# Swaps in a minibinder against a PLD phosphodiesterase domain-containing protein

The target is a PLD phosphodiesterase domain-containing protein from Pentapetalae.

Target sequence: MSNKQRIVKLFCPLVSKAVWLVVWDEQRLDLGSIARTFGLDPSTLKLNGHFISRGVDFIASSVTWNSLISFFSARGFSTGKNHQDALIVDGKLTKLGSNNMKSSWDSSLWVISFDH

Starting binder: SKNVKVNLRFIKILEYIEGYDEDGKPIYRIAKVYDITIEDEDGNIIEGRAIFDPNGSQTFEFEKKEDADRFLELWPYVKKKLEQ

Folding the sequences together gives this model.
């Protein structure tokens, strides 16, 4: 059973930063990595206004990328397919999280994270 | 098998919240940030940023889609180099 690659656009309005995130359909969300990318406290992180249950390691308890995107699609939320359809990332800034953050909306990073 | 050349140049340390202890205090972790340069077998150069977490997670950032795409093609070989 192949674990298909998916590219998801994320946008955090608080820091005016967008990234393209490369993920795999059957991988549970790494909310810690997303929070670090935007300089946010991972315990406060929401996607499209939704809190995703997570363990102390900030890996989603059960939610995979495929299941999350399906949930958002079915309810008319953005699914991160393109620039105009970014998943909205929200959370509280940390004191440590603003280092080296890119603030340009027109400039997008392509982010690839591999789990251990 | 392809032979890639991988160079890491240390840039800085990023401190971040990894989690919280039983008392509710934040547990701080340190990610190491590098510039990464990858040379493929034809001499083409890919430049990006690598962020390594103590939990073993590896994050790579590229400013261009074509570099990210090429990186993904080269990843099996880059991974081997990083493990050595």
């Amino acid at each position: 059973m192949s674990n298909k690659q998916r590219i998801v656009k994320l946008f955090c309005p608080l820091v005016s930063k967008a990234v393209w995130l490369v993920v795999w359909d059957e991988q549970r969300l790494d909310l810690g990595s997303i929070a670090r990318t935007f300089g946010l406290d991972p315990s406060t992180l929401k996607l499209n206004g939704h809190f995703i249950s997570r363990g102390v390691d900030f890996i989603a308890s059960s939610v995979t990328w495929n299941s999350l995107i399906s949930f958002f699609s079915a309810r008319g939320f953005s699914t991160g397919k393109n620039h105009q359809d970014a998943l909205i990332v929200d959370g509280k800034l940390t004191k440590l999280g603003s280092n080296n953050m890119k603030s340009s909306w027109d400039s997008s990073l392509w982010v690839i994270s591999f789990d251990h | 098998s392809k032979n890639v050349k991988v160079n890491l140049r240390f840039i800085k340390i990023l401190e971040y919240i990894e989690g919280y202890d039983e008392d509710g205090k934040p547990i701080y972790r340190i990610a190491k940030v590098y510039d990464i340069t990858i040379e493929d077998e034809d001499g083409n150069i890919i430049e990006g940023r690598a962020i390594f977490d103590p939990n073993g997670s590896q994050t790579f950032e590229f400013e261009k889609k074509e570099d990210a795409d090429r990186f993904l093609e080269l990843w099996p070989y880059v991974k081997k180099k990083l493990e050595q």

Every structure and outcome here is computed; none is measured.

## Design 1: K12G/P54S/E63Q

Binder Lys12 grazes target Asn100, Pro54 has no stable partner, and Glu63 brushes target Ser108, Leu109 and Trp110. With the three swaps, predicted affinity increases, making this the current lead.

Gln63 rests against target Trp105, while Gly12 and Ser54 make no lasting contact. Elsewhere, binder Arg29 gains a salt bridge to target Asp30, and binder Asp53 loses one to target Arg36. A neutral amide may suit the tryptophan ring better than a charge, though no swap is tested alone.

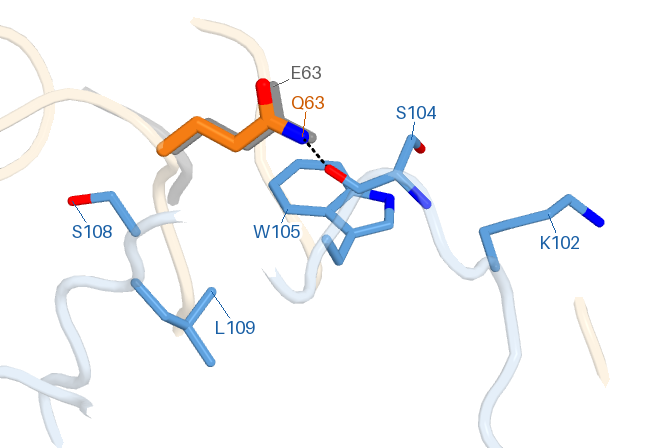
E63Q near target Trp105, Ser108 and Leu109, with the old side chain gray, the new one orange and target residues blue. These views use one predicted model apiece and draw its polar contacts as dashes; a bond that most other predictions lack is treated as absent in the text.

## Design 2: K65F/A68F

Lys65 and Ala68, on the binder's helix, both lie against target Trp110. Making both phenylalanine brings a predicted loss, so the current lead stays.

Both rings meet Trp110, and Phe68 also reaches target Val22 and Ile112. However, binder Phe62 loses target Ile112, and binder Leu72 loses target Trp24. The added bulk may displace existing packing.

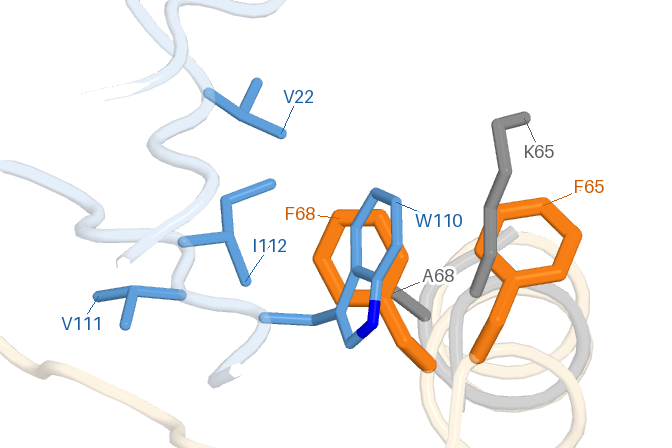
K65F/A68F beside target Val22, Trp110 and Ile112.

## Design 3: R49T/W75Y

Binder Arg49 skims target Met101, and the helix's Trp75 leans on target Phe114. Predicted affinity decreases sharply, and both swaps are dropped.

The complex cannot be modelled reliably, so the new contacts are unknown. Tyrosine may cover Phe114 less well than tryptophan, but R49T could also be responsible.

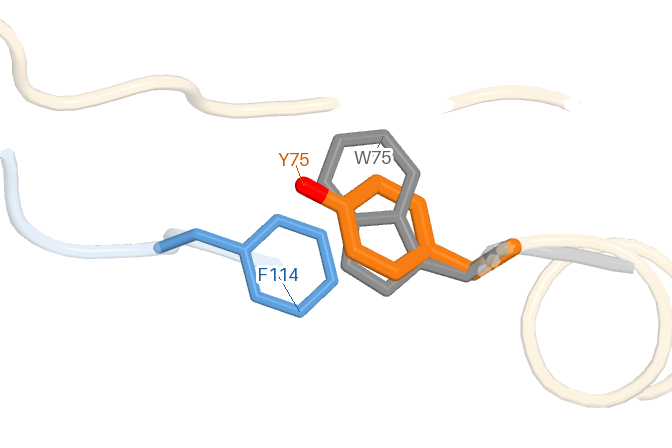
W75Y beside target Phe114, with the variant laid onto the earlier design's pose.

## Design 4: I11L

Ile11, on the binder's first strand, only just reaches target Met101. Predicted affinity is essentially unchanged, and isoleucine stays.

Leu11 has no persistent contact, while binder Asn55 gains a backbone hydrogen bond to target His116. So marginal a contact seems indifferent to the choice between these similar side chains.

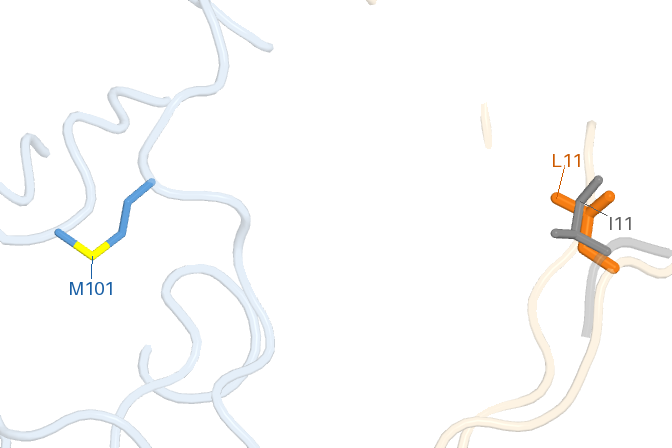
I11L near target Met101.

## Design 5: E18P/Q63D

Binder Glu18 grazes target Gly32 and Pro42, while Gln63 sits against target Trp105. The result is a predicted loss, and neither swap is kept.

Pro18 meets target Phe58, but Asp63 gives up Trp105, and binder Tyr20 loses its hydrogen bond to target Asp41. An acid at 63 may again suit the ring poorly, and proline may distort the first strand.

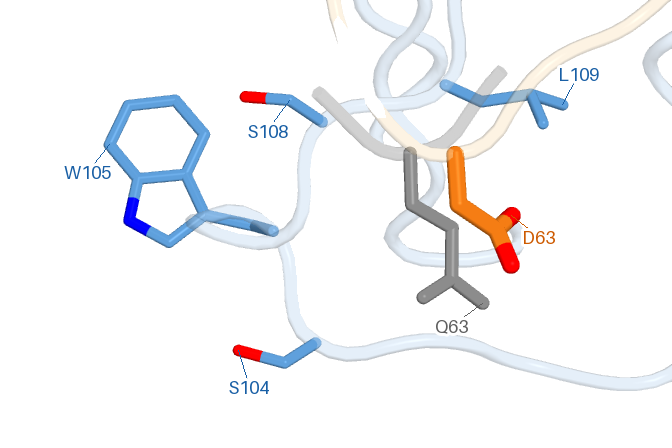
Q63D near target Trp105, Ser108 and Leu109.

## Design 6: Y16Q/R29Y

Binder Tyr16 covers target Gly32 and Arg36, and binder Arg29 pairs with target Asp30. A large predicted loss leaves the current lead in place.

Gln16 makes only glancing contacts. Tyr29 hydrogen-bonds to target Arg36, but the Asp30 salt bridge is gone. The new bond probably cannot repay the lost packing and charge pairing.

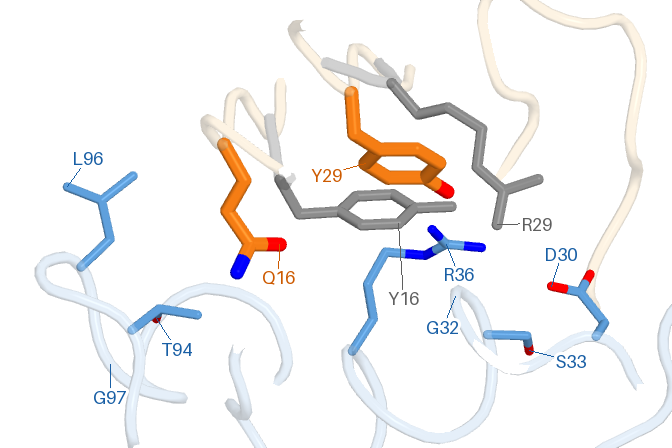
Y16Q/R29Y around target Asp30, Gly32 and Arg36.

## Design 7: D53E

Asp53, on the binder's third strand, has no stable target contact in the current lead. Glutamate gives a predicted gain and is carried forward.

Glu53 forms a salt bridge with target Arg36. Its extra methylene likely supplies the reach, and the attraction apparently outweighs the like charge of nearby target Asp30. Here a single swap earns the credit.

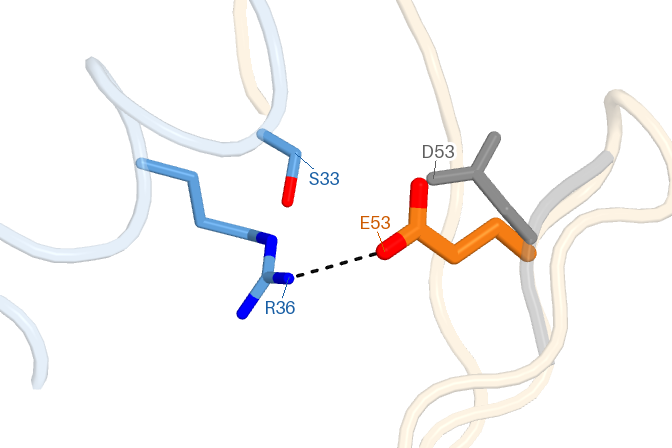
D53E near target Ser33 and Arg36.

## Design 8: I13R/N55Q

Binder Ile13 lightly touches target Met101, and loop residue Asn55 skims target Asp30 and His116. Predicted affinity decreases steeply, so the pair is discarded.

Arg13 grazes target Ser98, and Gln55 holds no partner. These small contact changes do not explain so large an effect.

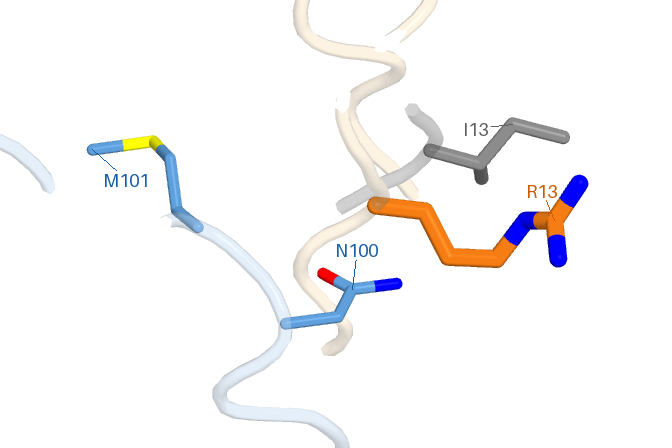
I13R near target Asn100 and Met101.

## Design 9: I17D/E18M

Binder Ile17 rests on target Pro42, which neighboring Glu18 only brushes. The swaps produce a predicted loss and are set aside.

Met18 lies against target Pro42 and Phe58, but Asp17 loses contact, and binder Tyr20 no longer hydrogen-bonds to target Asp41. Trading a hydrophobic side chain for a charge may loosen this end of the strand.

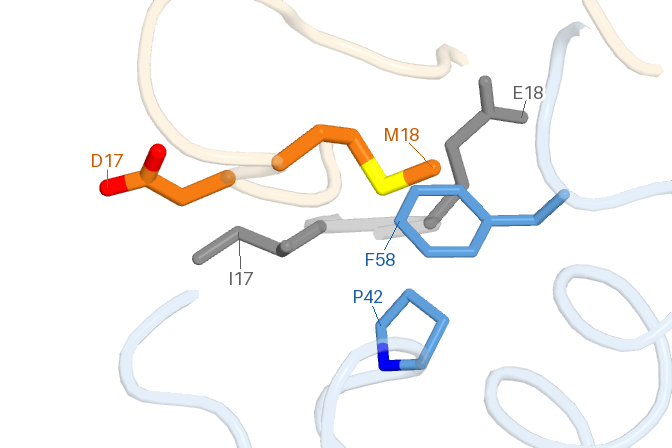
I17D/E18M near target Pro42 and Phe58, with the old binder laid onto the new pose.

## Design 10: R29G

Arg29, on the binder's second strand, makes the salt bridge to target Asp30. With glycine, predicted affinity decreases greatly; arginine stays.

No dependable binding arrangement emerges. The missing salt bridge is a plausible cause, although glycine's flexibility could also weaken the strand.

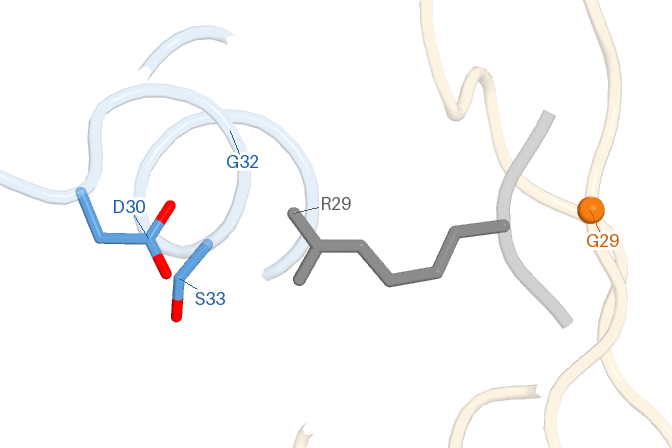
R29G near target Asp30, Gly32 and Ser33.

## Design 11: L14E/E61L

Binder Leu14 sits against target Arg36, and binder Glu61 against target Val111. Predicted affinity decreases, and the current lead stands.

Leu61 keeps the Val111 contact, whereas Glu14 hardly reaches Arg36 and forms no salt bridge. Lost packing may be the cost: an opposite charge helps little unless it is placed to pair.

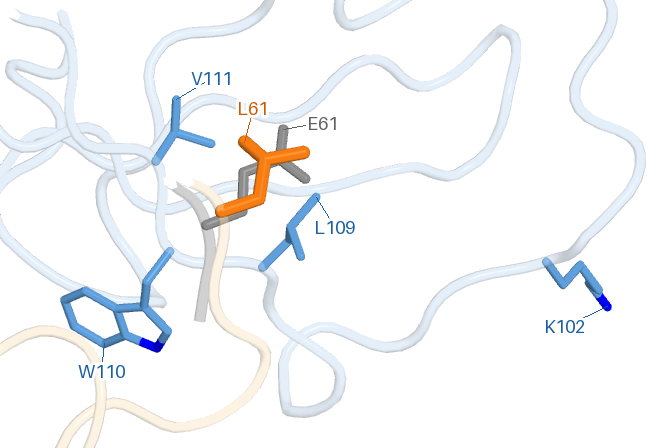
E61L near target Leu109, Trp110 and Val111.

## Design 12: E18D/D69L

Binder Glu18 skims target Gly32 and Pro42, and the helix's Asp69 has no regular partner. A predicted gain makes this the current lead.

Asp18 forms a salt bridge with target Arg54, despite approaching target Asp30, and Leu69 grazes target Gln5. Either the new charge pair or the removal of an acid near a hydrophobic patch could be helping.

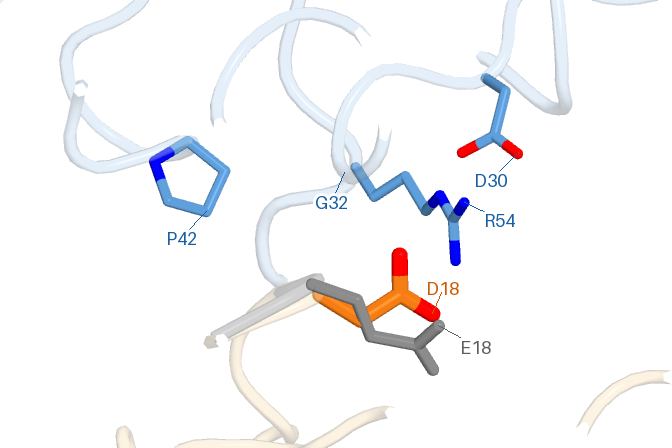
E18D among target Asp30, Gly32, Pro42 and Arg54.

## Design 13: Y20H/K65I

Binder Tyr20 hydrogen-bonds to target Asp41 and leans on target Ser43; binder Lys65 lies along target Trp110. The predicted loss is large, and neither swap survives.

Ile65 still meets Trp110, but His20 loses Asp41, and binder Ile17 leaves target Pro42. Histidine is probably too short to stand in for tyrosine, though isoleucine may also suit the helix less well.

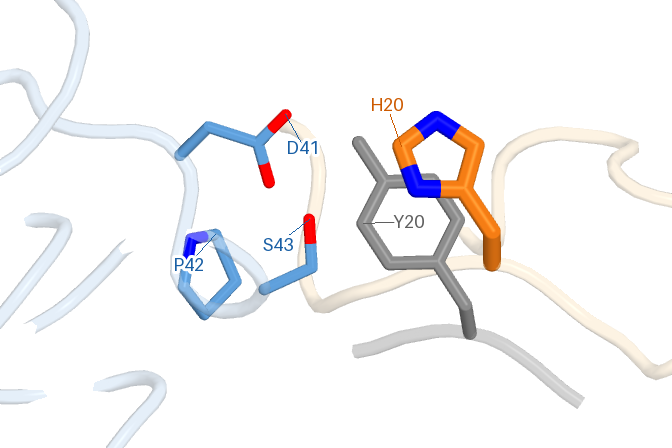
Y20H near target Asp41, Pro42 and Ser43.

## Design 14: R29Y/F60W/F71V

Binder Arg29 pairs with target Asp30. Binder Phe60 and Phe71 both contact target Ile112 and Phe114, with Phe60 bonding to Ile112 backbone to backbone. Predicted affinity decreases drastically, and all three swaps are rejected.

The binder's placement is too uncertain to read contacts. Removing the salt bridge while reshaping the aromatic cluster may disturb two anchors at once.

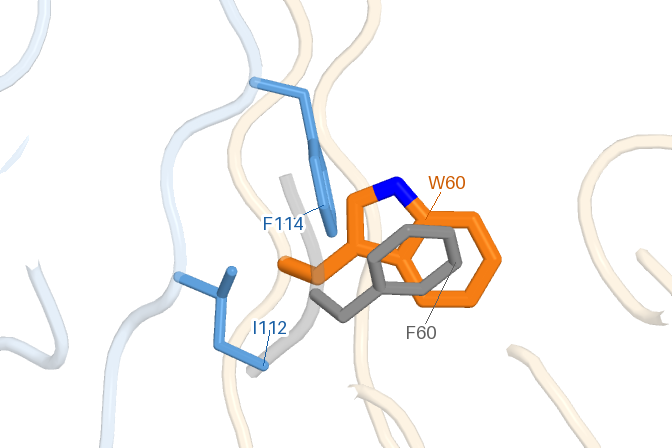
F60W beside target Ile112 and Phe114.

## Design 15: D18E/L69F

Binder Asp18 pairs with target Arg54 near target Asp30, while Leu69 just reaches target Gln5. Predicted affinity increases, and this becomes the current lead.

Restoring Glu18 removes both the salt bridge and the like-charge approach. Phe69 settles against target Ile7, Val22 and Trp110. Filling that hydrophobic patch likely drives the gain, although the swaps are not separated.

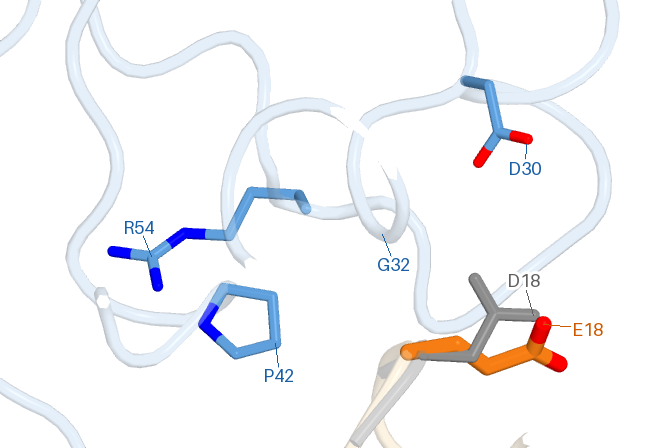
D18E among target Asp30, Gly32, Pro42 and Arg54.

## Design 16: E15P/Y16E/S57D

Binder Glu15 brushes target Leu96, Tyr16 covers target Gly32 and Arg36, and Ser57 grazes target Asp30 and the target's C-terminal end. These swaps bring a large predicted loss and are not retained.

Pro15 rests on Leu96, and Glu16 forms a salt bridge with Arg36 but leaves Gly32. Asp57 hydrogen-bonds to target His116, yet sits near target Asp30 and Asp115. Repulsion, the lost ring and a proline within a strand may outweigh the new bonds.

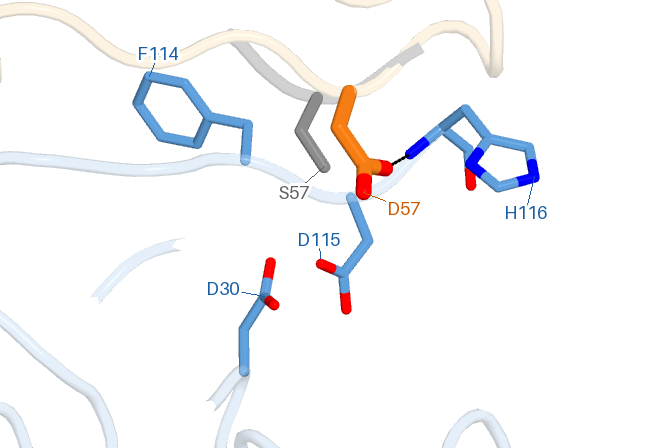
S57D near target Asp30, Asp115 and His116.

## Design 17: Y20H/I51N

Binder Tyr20 engages target Asp41 and Ser43, and Ile51 lightly touches target Arg36. Predicted affinity decreases sharply, leaving the current lead unchanged.

Asn51 hydrogen-bonds to Arg36, but His20 has no stable contact, and binder Tyr16 and Ile17 lose packing. Both designs containing Y20H fare badly, which suggests tyrosine matters, though neither isolates it.

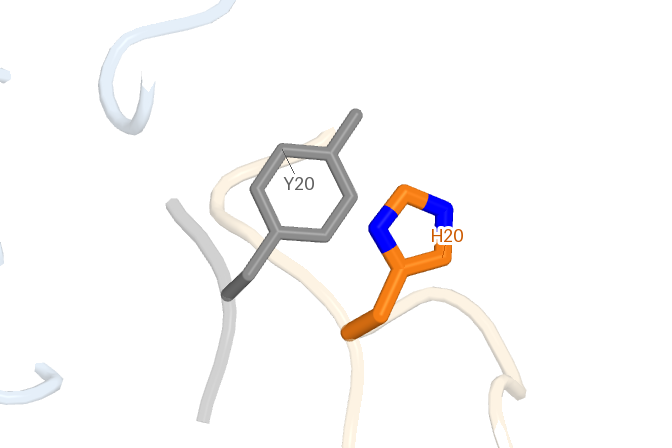
Y20H with the old binder laid onto the new pose and no target residue close enough to draw.

## What this target wants from a binder

Design 15 is the best overall, with a large predicted gain over the start. It carries K12G/D53E/P54S/E63Q/D69F.

Final binder: SKNVKVNLRFIGILEYIEGYDEDGKPIYRIAKVYDITIEDEDGNIIEGRAIFESNGSQTFEFQKKEDAFRFLELWPYVKKKLEQ

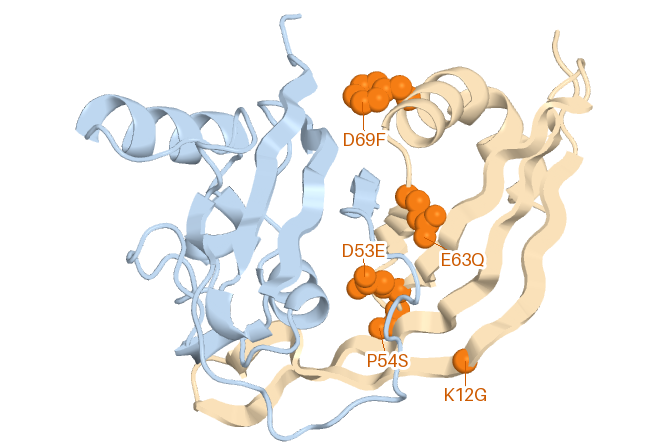
The final complex, with the target pale blue, the binder pale orange and side chains that differ from the start as orange spheres.

The predictions favor a binder whose Gln58, Phe60 and Phe62 pair backbone to backbone with target Phe114, Ile112 and Trp110. Alongside, they favor hydrophobic helix residues: Phe71, Leu72 and Trp75 around target Phe114, and an aromatic ring at 69 against target Ile7, Val22 and Trp110.

On the polar surface, they favor binder Arg29 opposite target Asp30, and glutamate at 53, long enough to reach target Arg36. With less certainty, they prefer tyrosines at 16 and 20, hydrophobic residues at 14 and 17, and neutral glutamine at 63.

The predictions argue against replacing Arg29, enlarging 65 and 68 together, putting proline in the first strand, or placing an acid at 57, though most of these warnings rest on combined swaps. New contacts often fail to improve predicted affinity when they displace established ones.